# Shaping an antibody against a mycobacterial sigma factor domain

The target comes from a Mycobacteriaceae protein containing an RNA polymerase sigma factor 70 region 4 type 2 domain. Its site is mostly helical, with loops that include the N-terminal tail.

Target: MVPSGGADQVKGALTQLSGRYRAMIYRSYYLGWTTAQIAADLGIDDDTVKGELHDALCALRAGLRSGAAQA

The binder is an antibody Fv, initially without a reliable pose on the target.

Starting design: VH: EVQLVESGGGLVQPGGSLRLSCAASGFTFSSYHMNWVRQAPGKGLEWVGFIYNEDFGGTTEYSTSVKGRFTISRDNSKNTLYLQMNSLRAEDTAVYYCARAEARGRMVFWGQGTLVTVSS VL: DIQMTQSPSSLSASVGDRVTITCRASSSVEFLHWYQQKPGKAPKLLIYDASTLQSGVPSRFSGSGSGTDYTLTISSLQPEDFATYYCQQANIFTSTFGQGTKLEIK

Predicted structure:
């Protein structure tokens, strides 16, 4: 459950993520890659990518809420 | 070929509930996020929400207009997307479309829609 | 939510005319897409990422813009372009459509 936000708010939340989480979200949402493609690219197994994408999204959502409350 | 077929629309009273289904075929359903979009008669498109693919544990996002009343779910073993609508209001009257989510929020493949009418 | 306002709400034009439809966002948009919808049909994607033409869409359609202001242009209007046009903003969490522009051909 996140507030609606513009591009700057989303960018802000993305920059607060770990590099690994940001790389996974970028490949998934922005590039449209499957978890298998991400797994092959990052050299990790597919199930690990699935778990970490979920965690990365949760972290991103939390960052967006924090940014909205501070603004 | 990619096909999406909505069903479950009908007449329901205000305050009632209804569950819509979207049957998917022609692609690996579990690999795609899915959207619900609605259109009130004679009005514009309104994004309802979406559900991430299985890789995100079925995480969902909703427009503020439906949050808390609607629940999106999916059953990847049945290639089916669902929209559970509770506490229905007259303004929820619309044709409801499911659409496959593409990169960056594009929606290339849409179903034909199913009509929900909320009226006393 | 980001609000998307289209201008004009409706428009009449002749075959061969150049038509421009604008979409203005309440805050900066990450991704902007354009759709065409004919009566009784689901929307059809025309332009994605502001300016990239979707496969199978005629080259008379083009898009431009960034930030909060975006345009869809039809360079030489054809009879089959009678439709309602929608812009859509998208980011990883939400999407919003404009209210639509109804294009009628004289």

All structures and changes in binding here are predicted, and none is measured. Each variant is made from, and compared with, the template, meaning the best design so far. Numbering runs sequentially along each chain. Binder residues carry VH or VL, and all others belong to the target.

## The CDR3 loops and CDR-L1

If we introduce VH R104K in CDR-H3, does predicted binding go down?

Result: Yes, it drops. Lysine keeps the positive charge but lacks arginine's flat, hydrogen-bonding guanidinium group. Neither design has a reliable pose, so contacts cannot explain the loss.

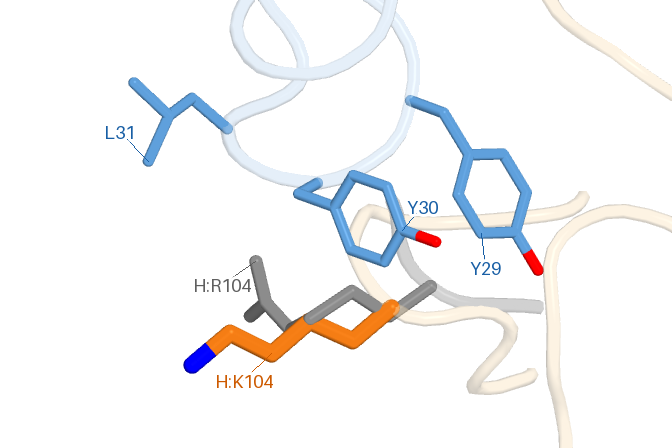
VH R104K near target Y29, Y30 and L31, with the old side chain gray, the new one orange and target residues blue. Each close-up shows one of several predicted models, with close polar atoms joined by dashes; some don't hold up in repeat predictions, and the text doesn't count them.

Is the VL S28F version, altered in CDR-L1, predicted to be a better binder than the template?

Result: No, they are on par. The variant does gain a pose, with VL F28 hydrogen-bonded to A7 backbone to backbone, but that bond needs no aromatic ring. The template stays.

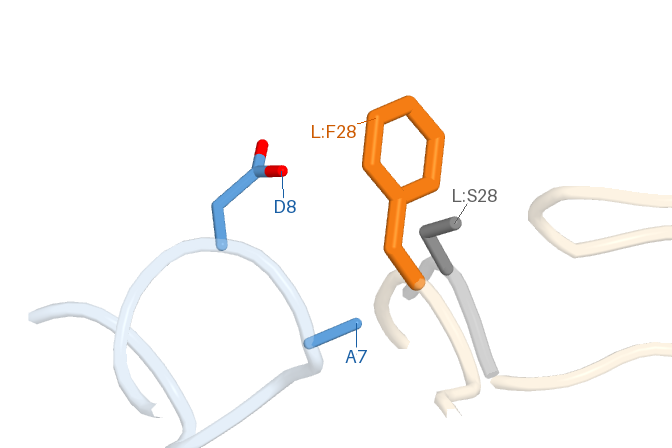
VL S28F near target A7 and D8.

Is the VH R104F variant predicted to bind more strongly or more weakly?

Result: More weakly. Phenylalanine removes both the charge and the side chain's hydrogen-bond donors, and the pose remains uncertain.

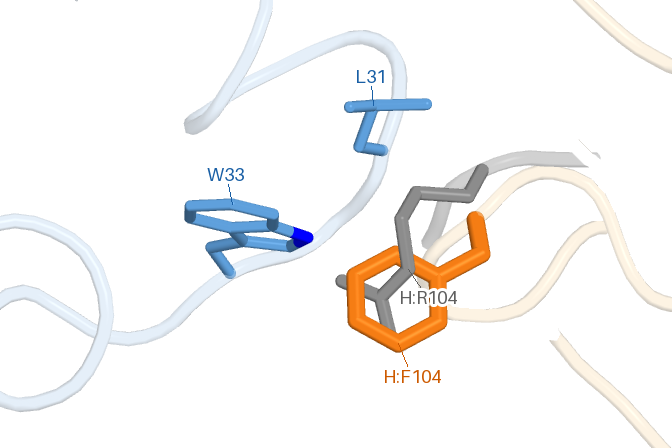
VH R104F near target L31 and W33, with the old binder laid onto the new pose.

How does VH R104Y change predicted affinity?

Result: It probably lowers it. Tyrosine offers a hydroxyl as well as a ring, yet the binder still finds no settled position. Arginine stays, for reasons the contacts cannot show.

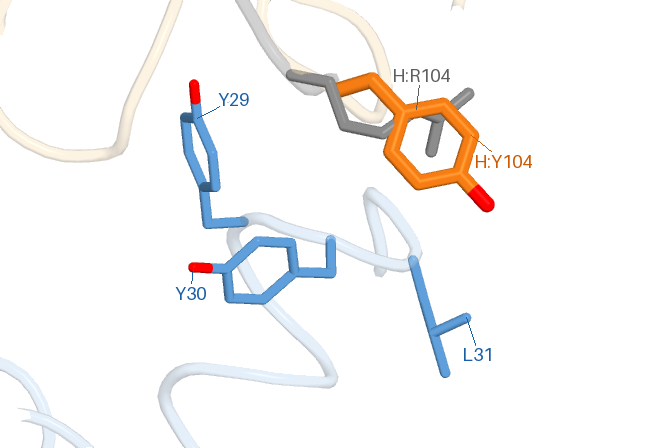
VH R104Y near target Y29, Y30 and L31.

With VL I92W in CDR-L3, does modelled binding fall?

Result: Yes, it falls. Tryptophan is much bulkier than isoleucine and may be harder to fit, though without a dependable pose for either this is a guess.

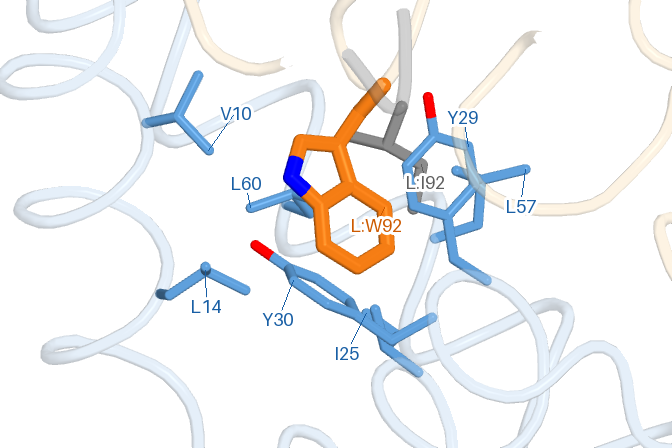
VL I92W among target V10, I25, Y29, L57 and L60.

## CDR-H2 and its neighbours

Do VH D55Q and VH F56L, both in CDR-H2, make a better binder in the prediction?

Result: No, a poorer one. The pair removes a negative charge and an aromatic ring. The pose stays unresolved, and neither mutation can be singled out.

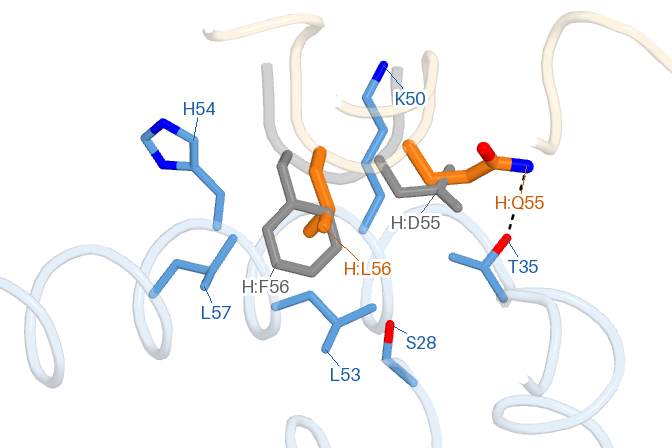
VH D55Q and VH F56L near target T35, K50, L53 and H54.

Is the variant combining VH Y52F in CDR-H2 with VL T94S in CDR-L3 a stronger or weaker predicted binder?

Result: Stronger. A reliable pose appears, with VH F52 against L57, while VL S94 makes no lasting contact. Shedding a hydroxyl may suit the nonpolar leucine, but the two mutations are not separated. Both enter the template.

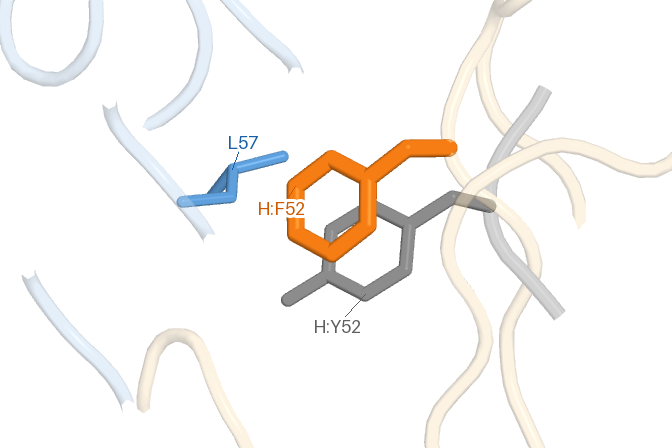
VH Y52F beside target L57.

What does VH F52E do to predicted affinity?

Result: It probably lowers it. The ring that rests on L57 gives way to a carboxylate, and the pose becomes uncertain again. A charged group is likely a poor partner for this hydrophobic surface.

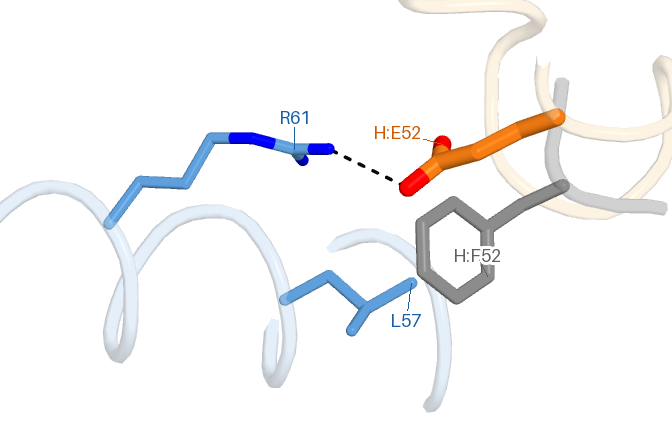
VH F52E near target L57 and R61.

If we put VH T59M into CDR-H2, does predicted binding go down?

Result: No, it goes up. Threonine touches only L57, whereas methionine also reaches C58 and R61. Its longer, flexible, nonpolar side chain plausibly covers more of this helix. The mutation is carried forward.

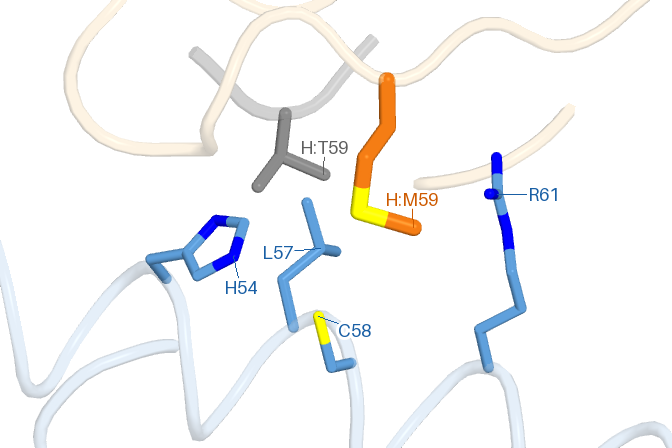
VH T59M with target H54, L57, C58 and R61.

Does VH H33W, in CDR-H1, give a better predicted binder than the template?

Result: Yes, a better one. Histidine has no steady partner, but tryptophan lies against Y29 and L57, and VH F52 now also meets L53 and H54. The larger ring seems to fill a gap between the target's helices. This variant becomes the template.

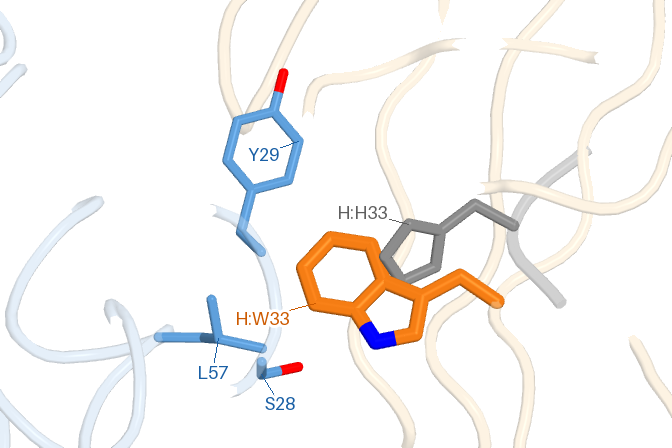
VH H33W with target S28, Y29 and L57.

Is VH G57S, in CDR-H2, expected to strengthen or weaken binding?

Result: Neither, it is about level. The glycine's backbone hydrogen bond to H54 disappears, and serine makes no steady contact. VH F52 also leaves L53 and H54, and VH E54 leaves K50. The contacts do not explain why these losses cost so little. Glycine stays.

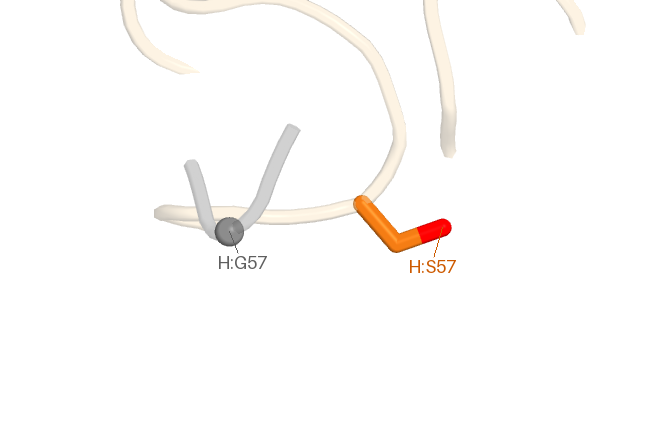
VH G57S, with the old binder laid onto the new pose and no target residue close enough to draw.

How does pairing VH F52S with VL S27N in CDR-L1 change predicted affinity?

Result: It probably lowers it. Serine loses the ring's packing on L53, H54 and L57, while VH W33 loses L57, VH S31 loses T34 and VH E54 loses K50. VH D55 gains T35, and VH F56 gains S28 and L53. VL N27 rests on G6, where serine only grazes S4, G5 and G6. The missing ring is a plausible cause, but the pair is not tested separately.

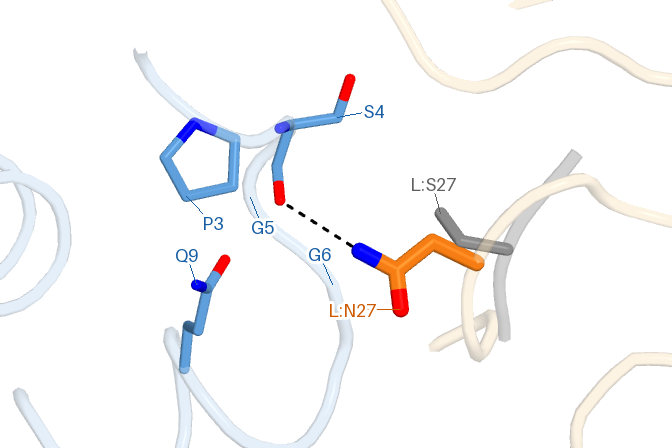
VL S27N near target S4, G5, G6 and Q9.

## The loops facing the target's N-terminal half

With VL S28L, does computed binding decline?

Result: No, it holds steady. Serine's backbone bonds to those of G6 and A7, and leucine keeps only the A7 bond. Elsewhere, VH N53 gains contact with K50. A main-chain interaction probably cares little about the side chain, and the template is unchanged.

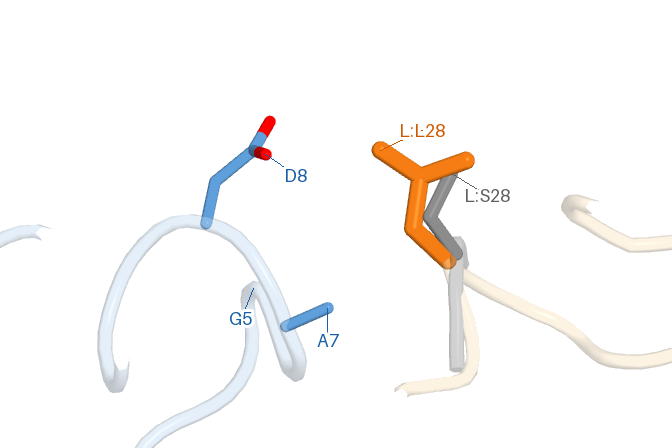
VL S28L near target G5, A7 and D8.

Is the VL N91S version, altered in CDR-L3, the better predicted binder?

Result: Yes, it is. Serine gives up asparagine's contact with V10 but keeps the backbone hydrogen bond to Y29. VL E30 now packs against V10, and VH W33 gains a hydrogen bond to S28. The smaller side chain may let its neighbours settle closer, and it joins the template.

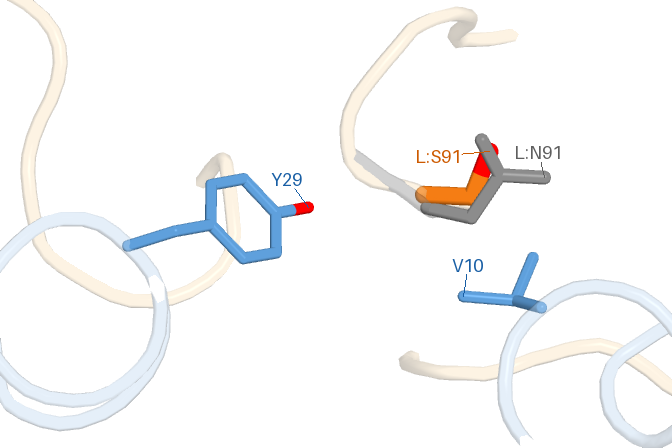
VL N91S with target V10 and Y29.

Is the VH S31K variant, changed in CDR-H1, stronger or weaker in modelled binding?

Result: Weaker. Lysine still touches T34 but loses serine's hydrogen bond to T35. The bonds from VH S30 to K50 and from VH W33 to S28 also go, as does the packing of VH Y32 on T34. A long, charged side chain seems to disturb this closely fitted loop.

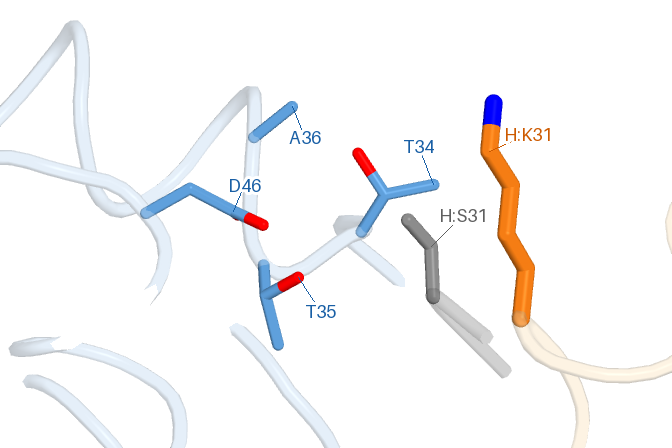
VH S31K near target T34, T35, A36 and D46.

How do VH R104W and VL S91A together change predicted affinity?

Result: They probably lower it, and by a lot. Like arginine, tryptophan packs against Y30 and bonds to its backbone, but the backbone-to-backbone bond with Y29 is lost. VL A91 keeps its own backbone bond to Y29. VH S30 loses K50, and VH S31 and VH Y32 lose T34, while VH D55 gains packing and a hydrogen bond at T35 and VH F56 meets L53. The heavy chain appears to shift. Earlier losses at VH position 104 make tryptophan a suspect, though alanine may contribute.

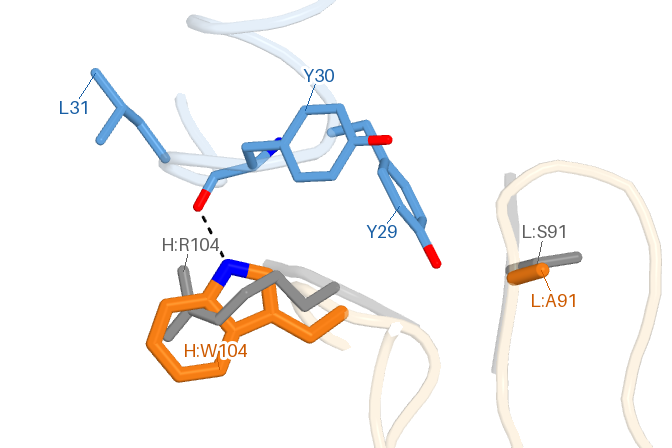
VH R104W and VL S91A with target Y29, Y30 and L31.

If we introduce VL S28N, does predicted binding go down?

Result: No, it stays about the same. Asparagine keeps serine's backbone-to-backbone bond with A7, again suggesting that the side chain matters little here. Serine stays.

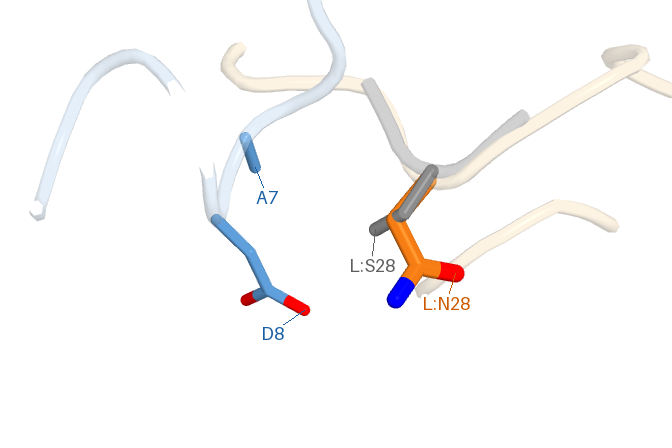
VL S28N near target A7 and D8.

## The whole interface

The best design carries VH H33W, VH Y52F, VH T59M, VL N91S and VL T94S. It is predicted to bind far better than the start, with a confidently modelled interface.

Final design: VH: EVQLVESGGGLVQPGGSLRLSCAASGFTFSSYWMNWVRQAPGKGLEWVGFIFNEDFGGMTEYSTSVKGRFTISRDNSKNTLYLQMNSLRAEDTAVYYCARAEARGRMVFWGQGTLVTVSS VL: DIQMTQSPSSLSASVGDRVTITCRASSSVEFLHWYQQKPGKAPKLLIYDASTLQSGVPSRFSGSGSGTDYTLTISSLQPEDFATYYCQQASIFSSTFGQGTKLEIK

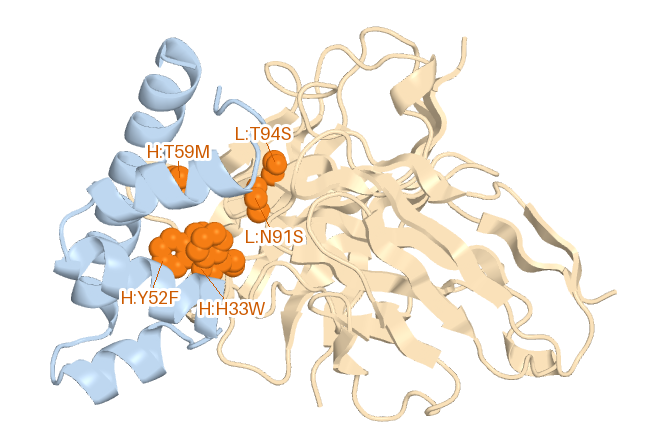
The final complex, with the target pale blue, the binder pale orange and side chains that differ from the start as orange spheres.

The predictions favor hydrophobic cover for the target helix around L57. That means aromatic rings at VH W33 and VH F52 and a long nonpolar side chain at VH M59. VL I92 and VL F93 extend this cover to L60, with the latter reaching L64.

Around Y29 and Y30, they favor VH R104, which bonds to the backbone of both, and the small VL S91. VL E30 and VL F31 add packing there. Small polar side chains suit the edge, where VH S31 bonds to T35 and VH S30 to K50. Framework VH E61 forms a salt bridge with R61, although no variant tests it. VL position 28 appears to work through its backbone and tolerates varied side chains.

The predictions argue against replacing VH R104 with lysine or an aromatic residue, putting glutamate at VH position 52, or placing lysine at VH position 31 or tryptophan at VL position 92. Added bulk is favored only in particular places, notably where it reaches the surface around L57.